Researcher: How does a small helical protein cover exposed nonpolar side chains while satisfying the backbone groups and charges around them? That is the problem at this site on the Antitoxin SocA-like Panacea domain-containing protein from Burkholderiales.

The target is: MAYDAKAVANYFLDKAESSGTTLTPMKLQKLVFFAHGWHLGLNDEPLISDPIEAWQFGPVVPSLYHEFKHERAGAITGRATELDLEDFEYQVPAVRNDDIGVKKLMDSVWNTYGKLTAVQLSNLTHLPNSPWDLARKKYDGDMRSVPIDDDLIRTYFRQEAEKNRAKRAAAA

The starting minibinder is: MREMVRAIMKIIRELLRRGYATEEEKAALREILARFRDLLARNGSEDEYNAITADLEVVFERIFMRDGDILEEERQ

The predicted pose of the binder on its target:
């Protein structure tokens, strides 16, 4: 079952806090994208249910953008929230405590990408034949935003996973 | 490093072309672009690369936050 992107975002914000660091809105977007991409490539299932779009700095989840746009270009200090229509109270979406597989994936994403700057992460998402690159070519490269289909994301990250397995086999 | 710098410079040139940045941001981007060109010409150090990238981070985050506001206005 796919998560609300806010739950995945909150997981990374918790990781940053426990690591003694902060995340900007742009960096958070990239971490969520990479978590979604690796989940698709490794497990053939989406991590988040939210639509993803190609903006000029790379993939963006618009619902997350709106949640944190008041942070400007600075460090995020709060968490994403959701109004619960059953009781009309705001809740903090979270990855379930017993979802060990997703937590392990997200920890691996944090360890791989968390030390990179938002500029470096944006650059990685612009690589030739990346999901961002293909989505913009498919629709119109001059449009300010276009959708990025999960099939493009799955294909790219499955290929990256295969490259990693081949690299390990060669080094063994 | 050289290929990453070239890719970043391509992103900067696209920002300058599209006109979404303010004139102050465009001036900062042009200065950063010149610094990257100089870095490549001199085979500059990783420390120089990191310094230029840190300055770029501030400009990118500012434009990113405004970019979403512009998209929402165009969709309304």
């Amino acid at each position: 079952m796919a998560y609300d992107a806010k739950a995945v975002a909150n997981y990374f914000l918790d990781k940053a806090e426990s690591s003694g660091t902060t995340l900007t809105p742009m960096k958070l977007q990239k971490l969520v994208f990479f978590a979604h991409g690796w989940h698709l490539g490794l497990n053939d299932e989406p991590l988040i249910s939210d639509p993803i779009e190609a903006w000029q700095f790379g993939p963006v989840v618009p619902s997350l953008y709106h949640e944190f746009k008041h942070e400007r270009a600075g460090a995020i200090t709060g968490r994403a929230t959701e109004l619960d229509l059953e009781d009309f109270e705001y809740q903090v979406p979270a990855v379930r405590n017993d979802d060990i597989g997703v937590k392990k994936l997200m920890d691996s994403v944090w360890n791989t990408y968390g030390k990179l700057t938002a500029v470096q992460l944006s650059n990685l998402t612009h690589l030739p034949n990346s999901p961002w690159d293909l989505a913009r070519k498919k629709y119109d490269g001059d449009m300010r935003s276009v959708p990025i289909d999960d099939d493009l994301i799955r294909t790219y990250f499955r290929q990256e996973a295969e490259k990693n397995r081949a690299k390990r086999a060669a080094a063994a | 490093m050289r290929e990453m710098v070239r890719a970043i410079m391509k992103i900067i040139r696209e920002l300058l072309r599209r006109g979404y940045a303010t004139e102050e941001e465009k001036a900062a981007l042009r200065e950063i672009l010149a610094r990257f060109r100089d870095l490549l010409a001199r085979n500059g150090s990783e420390d120089e690369y990191n310094a230029i990238t840190a300055d770029l981070e501030v400009v990118f985050e500012r434009i990113f936050m405004r970019d979403g506001d512009i998209l929402e206005e165009e969709r309304q």

Modeller: The structures and binding effects here are all model predictions, and experiments might show something different.

Researcher: What do D69Y and L71I do in the binder's third helix?

Modeller: Predicted binding is far weaker. In the starting design, D69 hydrogen-bonds to target Y65, and L71 rests against target W55, R144 and S145. The variant cannot be placed reliably, and neither replacement can be blamed alone.

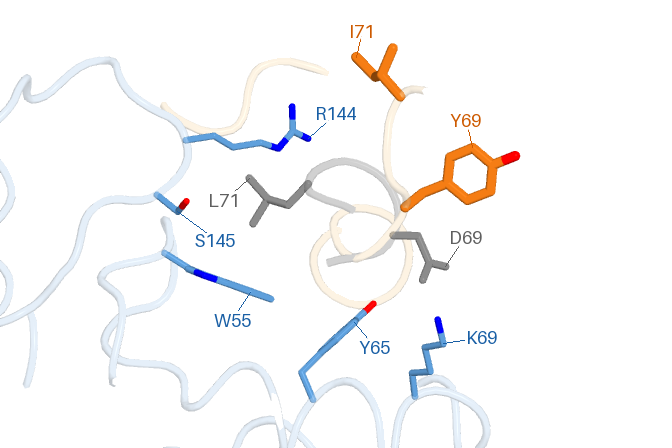
D69Y and L71I on the earlier pose, with old side chains gray, new ones orange, and target W55, Y65, K69, R144 and S145 blue. These views use one predicted model apiece and draw its polar contacts as dashes; the text follows the consensus of the predictions, so the two can differ.

Researcher: And D69R alone?

Modeller: It is a better predicted binder and becomes the parent sequence. Arginine keeps the backbone hydrogen bond to target Y65 but loses the side-chain one. Elsewhere, binder Y49 gains a hydrogen bond to target Q120, while binder R18 loses its salt bridge to target D142, so the contacts offer no simple explanation.

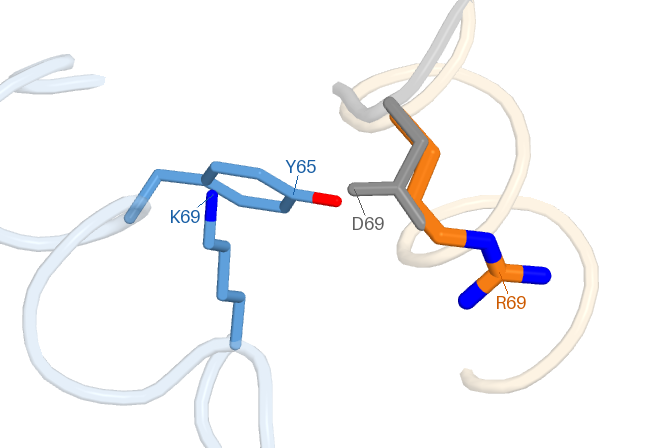
D69R beside target Y65 and K69.

Researcher: What about L15A, in the first helix?

Modeller: Predicted binding is much weaker. Leucine lies against target F57, whereas the alanine variant has no dependable pose. A methyl group is probably too short to cover that ring.

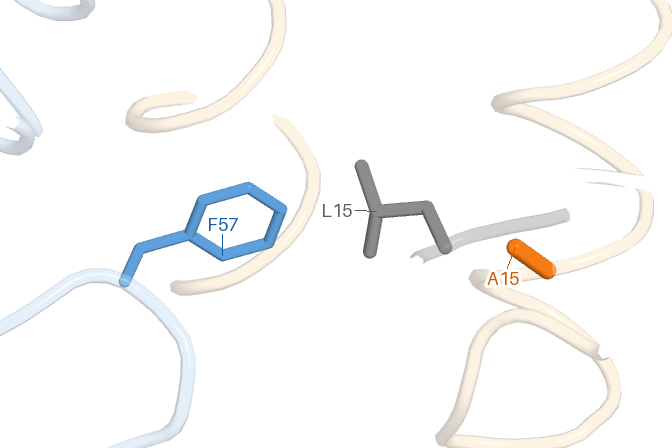
L15A on the earlier pose, with target F57.

Researcher: And A7G, in the same helix?

Modeller: This is a far poorer predicted binder. Either residue only grazes target N123, but other contacts disappear, including binder Y49 with target Q120 and binder L56 with target V119. The effect may be indirect.

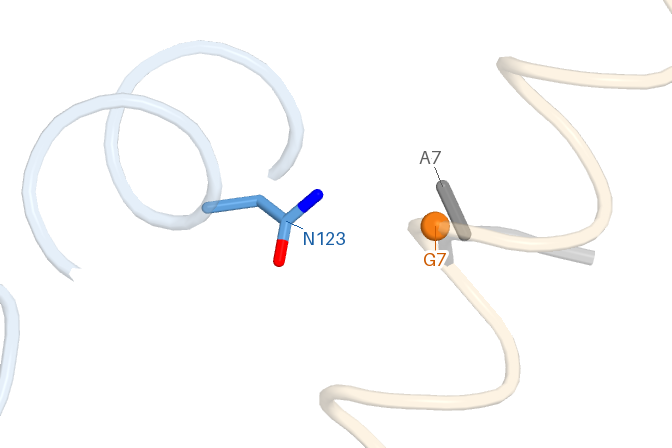
A7G near target N123, with the old binder laid onto the new pose.

Researcher: How does I70N fare in the third helix?

Modeller: Predicted binding is about the same, so the parent sequence stays. Asparagine gives up most of isoleucine's contact with target R144, while binder D67 gains a backbone hydrogen bond to that arginine, perhaps compensating.

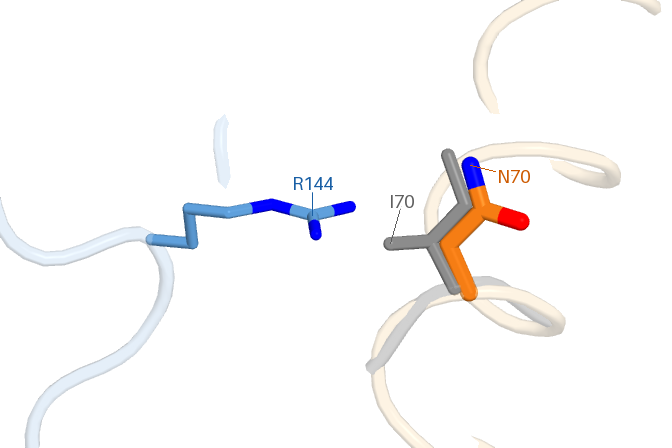
I70N beside target R144.

Researcher: What happens nearby with G68F?

Modeller: It makes a much poorer predicted binder. Glycine just brushes target W55 and Y65, and the variant has no reliable placement. There is probably no room for a phenyl ring.

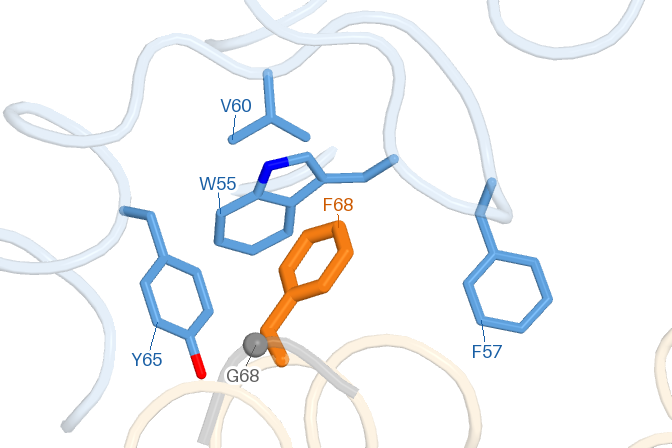
G68F with target W55, F57, V60 and Y65.

Researcher: And I70E with R75Y, toward that helix's end?

Modeller: Predicted binding is far weaker, with no trustworthy pose. In the parent sequence, I70 touches target R144, while R75 forms a salt bridge with target E53 and a hydrogen bond with target S145. Tyrosine cannot supply that charge, a plausible cost, though the replacements are not separated.

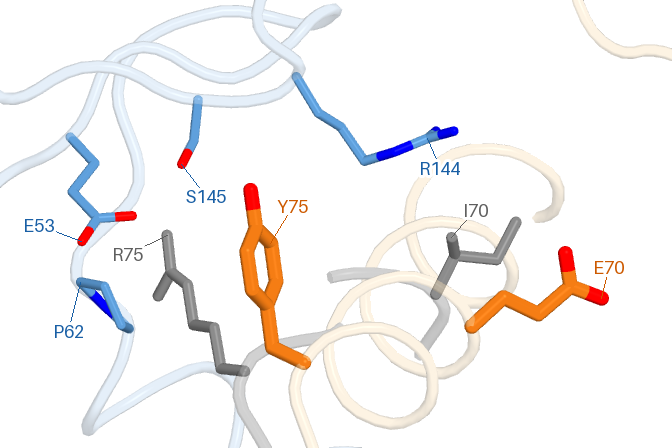
I70E and R75Y on the earlier pose, with target E53, P62, R144 and S145.

Researcher: What of E57D with M65Y, also in the third helix?

Modeller: The pair gives a far poorer predicted binder, whose position is uncertain. Binder E57 normally hydrogen-bonds to target T117 and the backbone of A118 and V119. Binder M65 fits against target P25, Y65 and K69. Either a shorter acid or a rigid ring replacing flexible methionine could disturb the fit.

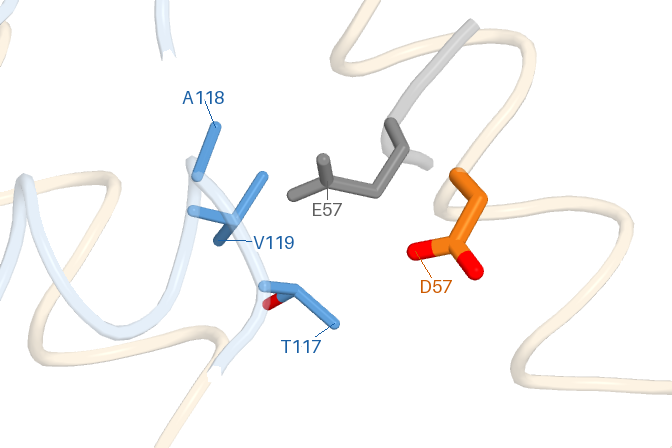
E57D on the earlier pose, with target T117, A118 and V119.

Researcher: Suppose E57D comes with Q76R, at the binder's tail?

Modeller: Predicted binding is essentially unchanged, and neither is kept. Aspartate retains the bonds to the target backbone but loses the one to T117. Binder Q76 has no lasting contact, and arginine there sits near the like charge of target K69. Tolerance of aspartate here casts suspicion on M65Y in the previous variant, without proving it responsible.

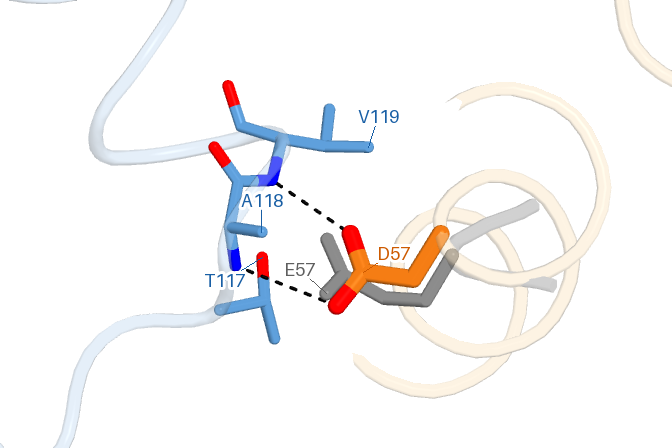
E57D beside target T117, A118 and V119.

Researcher: What about Y20F, in the loop after the first helix, with D67E in the third?

Modeller: Predicted binding is stronger, and this becomes the parent sequence. Binder F20 keeps tyrosine's contact with target R144 but leaves Q56. Binder E67 trades aspartate's salt bridge with R144 for contact with target W55 and Q56, including a hydrogen bond to the Q56 backbone. Binder R18 also gains a backbone hydrogen bond to Q56. Glutamate's extra reach may help, but the credit belongs to the pair.

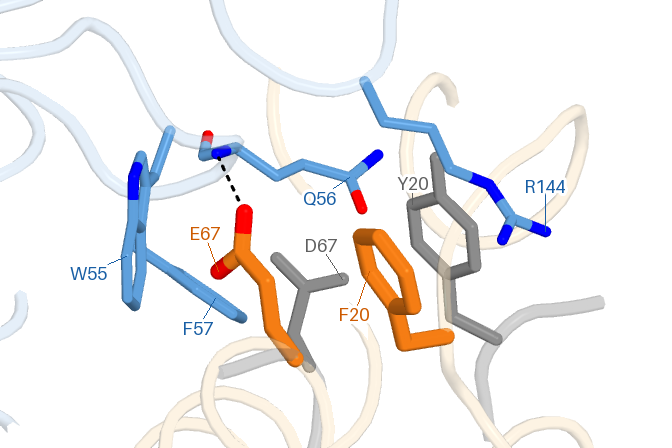
Y20F and D67E with target W55, Q56, F57 and R144.

Researcher: And L15Y with the third-helix replacement E61L?

Modeller: There is little change in predicted binding, so the parent sequence stands. Tyrosine preserves leucine's contacts with target Q56 and F57. Binder L61 touches target T24 and G74 but loses glutamate's hydrogen bonds to T24 and the M26 backbone. Both may be tolerated, or their effects may cancel.

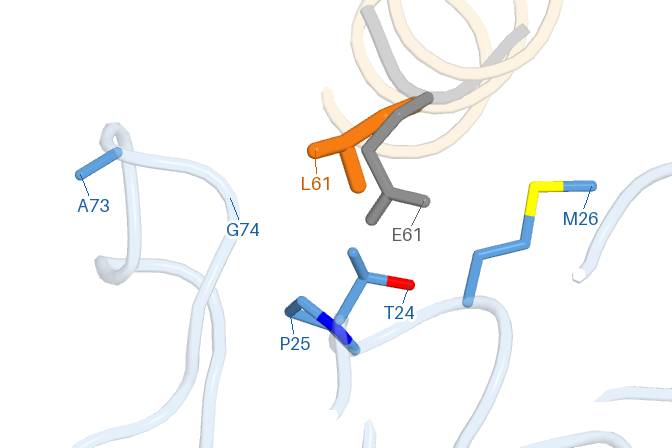
E61L with target T24, P25, M26, A73 and G74.

Researcher: What does A7G do in this parent sequence?

Modeller: Here it gives a better predicted binder and is carried forward. Position 7 still only skims target N123, but binder M4 now settles against that residue. Glycine usually loosens a helix, which might allow a useful adjustment with F20 and E67 present and a harmful one without them. Its own contacts do not explain the reversal.

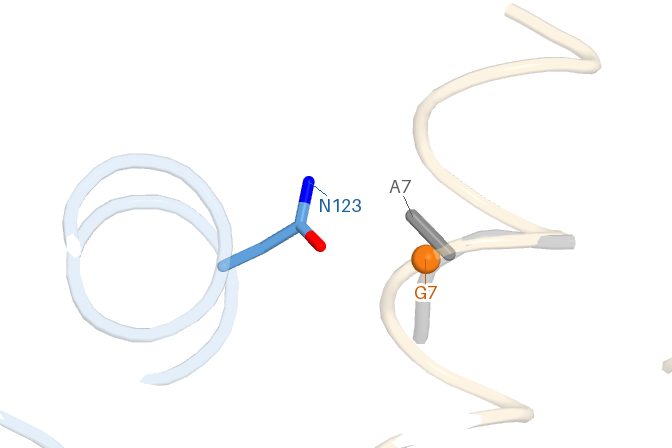
A7G beside target N123.

Researcher: How about Y49S, in the third helix?

Modeller: Predicted binding holds level, and serine is not adopted. Tyrosine's hydrogen bond to target Q120 goes, and serine finds no steady partner, suggesting that bond is dispensable.

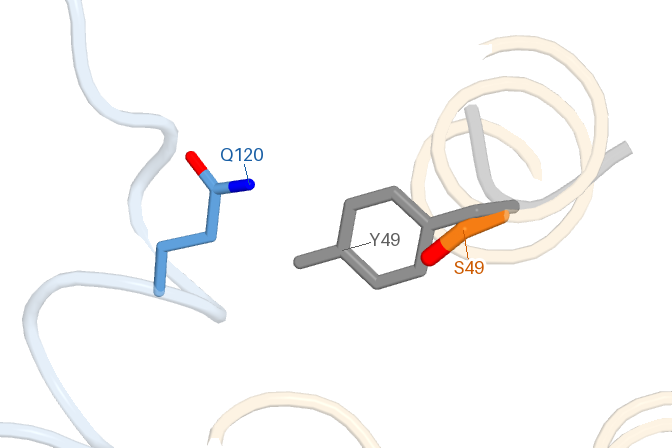
Y49S with target Q120.

Researcher: And L15I?

Modeller: Predicted binding becomes much weaker. Isoleucine loses leucine's contacts with target Q56 and F57, and binder R18 loses its links to target Q56 and D142. The side chains are isomers, so shape seems to matter: branching beside the backbone may keep isoleucine from reaching the surface.

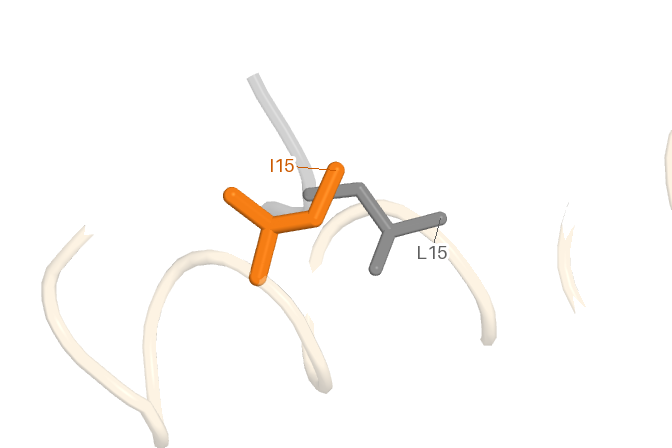
L15I with the old binder laid onto the new pose and no target residue close enough to draw.

Researcher: What does Y49F do?

Modeller: It is a comparable predicted binder, leaving the parent sequence in place. Without the hydroxyl, the ring leans on target Q120 instead of hydrogen-bonding to it. Binder E57 also loses its hydrogen bonds to target T117 and V119, at no evident cost.

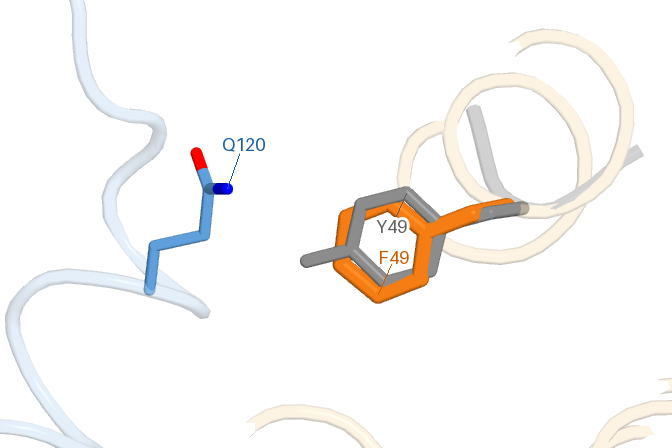
Y49F with target Q120.

Researcher: And T53I with F60L, along the third helix?

Modeller: That variant is a poorer predicted binder. Binder position 53 shifts from target V119 to T117. Leucine at 60 keeps target F57 and V119 but loses phenylalanine's contact with M26. Thinner coverage of this nonpolar patch may be the cause, through either replacement or both.

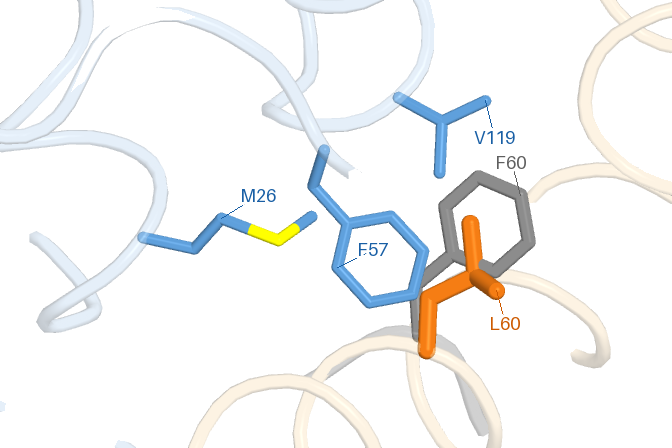
F60L with target M26, F57 and V119.

Researcher: What about E57D with E67K?

Modeller: Predicted binding is weaker. Aspartate again keeps its bonds to the target backbone and loses the one to T117. Lysine gives up glutamate's contacts with target W55 and Q56 and finds no stable substitute. Since E57D is tolerated alongside Q76R, the charge reversal is the likelier cause, though it is not isolated.

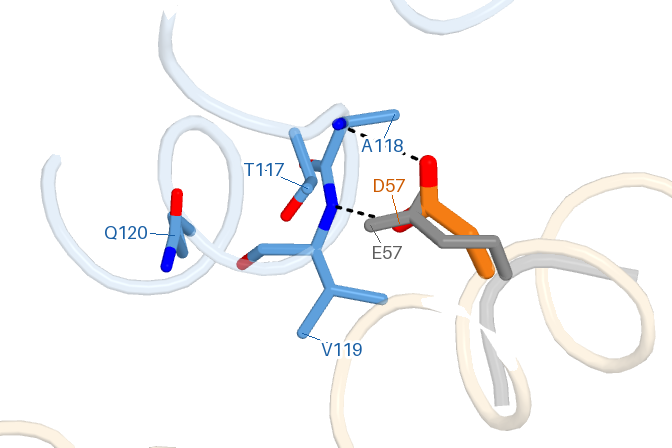
E57D with target T117, A118, V119 and Q120.

Researcher: Which variant is best overall?

Modeller: The one carrying A7G, Y20F, D67E and D69R, a far better predicted binder than the starting design.

Its sequence is: MREMVRGIMKIIRELLRRGFATEEEKAALREILARFRDLLARNGSEDEYNAITADLEVVFERIFMREGRILEEERQ

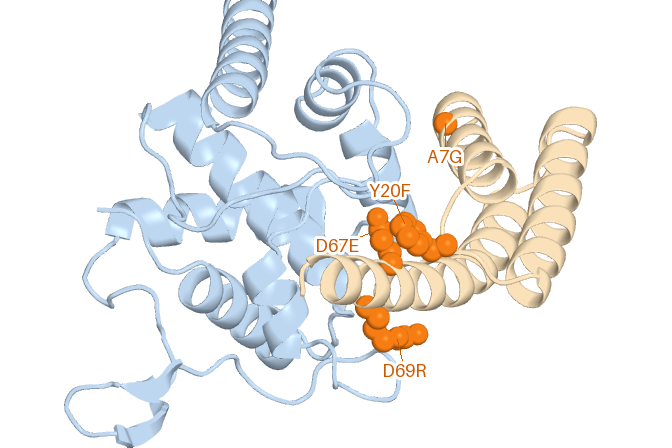
The whole complex, with the target pale blue, the binder pale orange, and side chains that differ from the start as orange spheres.

Researcher: So what does this target want from a binder?

Modeller: The predictions favor a nonpolar core, with binder F60, F64 and M65 covering the target surface around P25, M26, F57, Y65 and V119. Binder position 15 appears to need a side chain that reaches target F57, as leucine does, or tyrosine alongside E61L. Around that core, they favor acids at binder 57 and 67 that meet the target backbone, with E67 accompanied by F20, plus arginine at 69 and a retained R75 facing target E53.

Binder positions 49 and 70 tolerate some change, while glycine at 7 helps or harms depending on the surrounding sequence. The predictions argue against alanine or isoleucine at 15 and a bulky ring at 68. On the less certain evidence of paired replacements, they also discourage shrinking F60, putting tyrosine at binder 65 or 75, and reversing the charge at 67.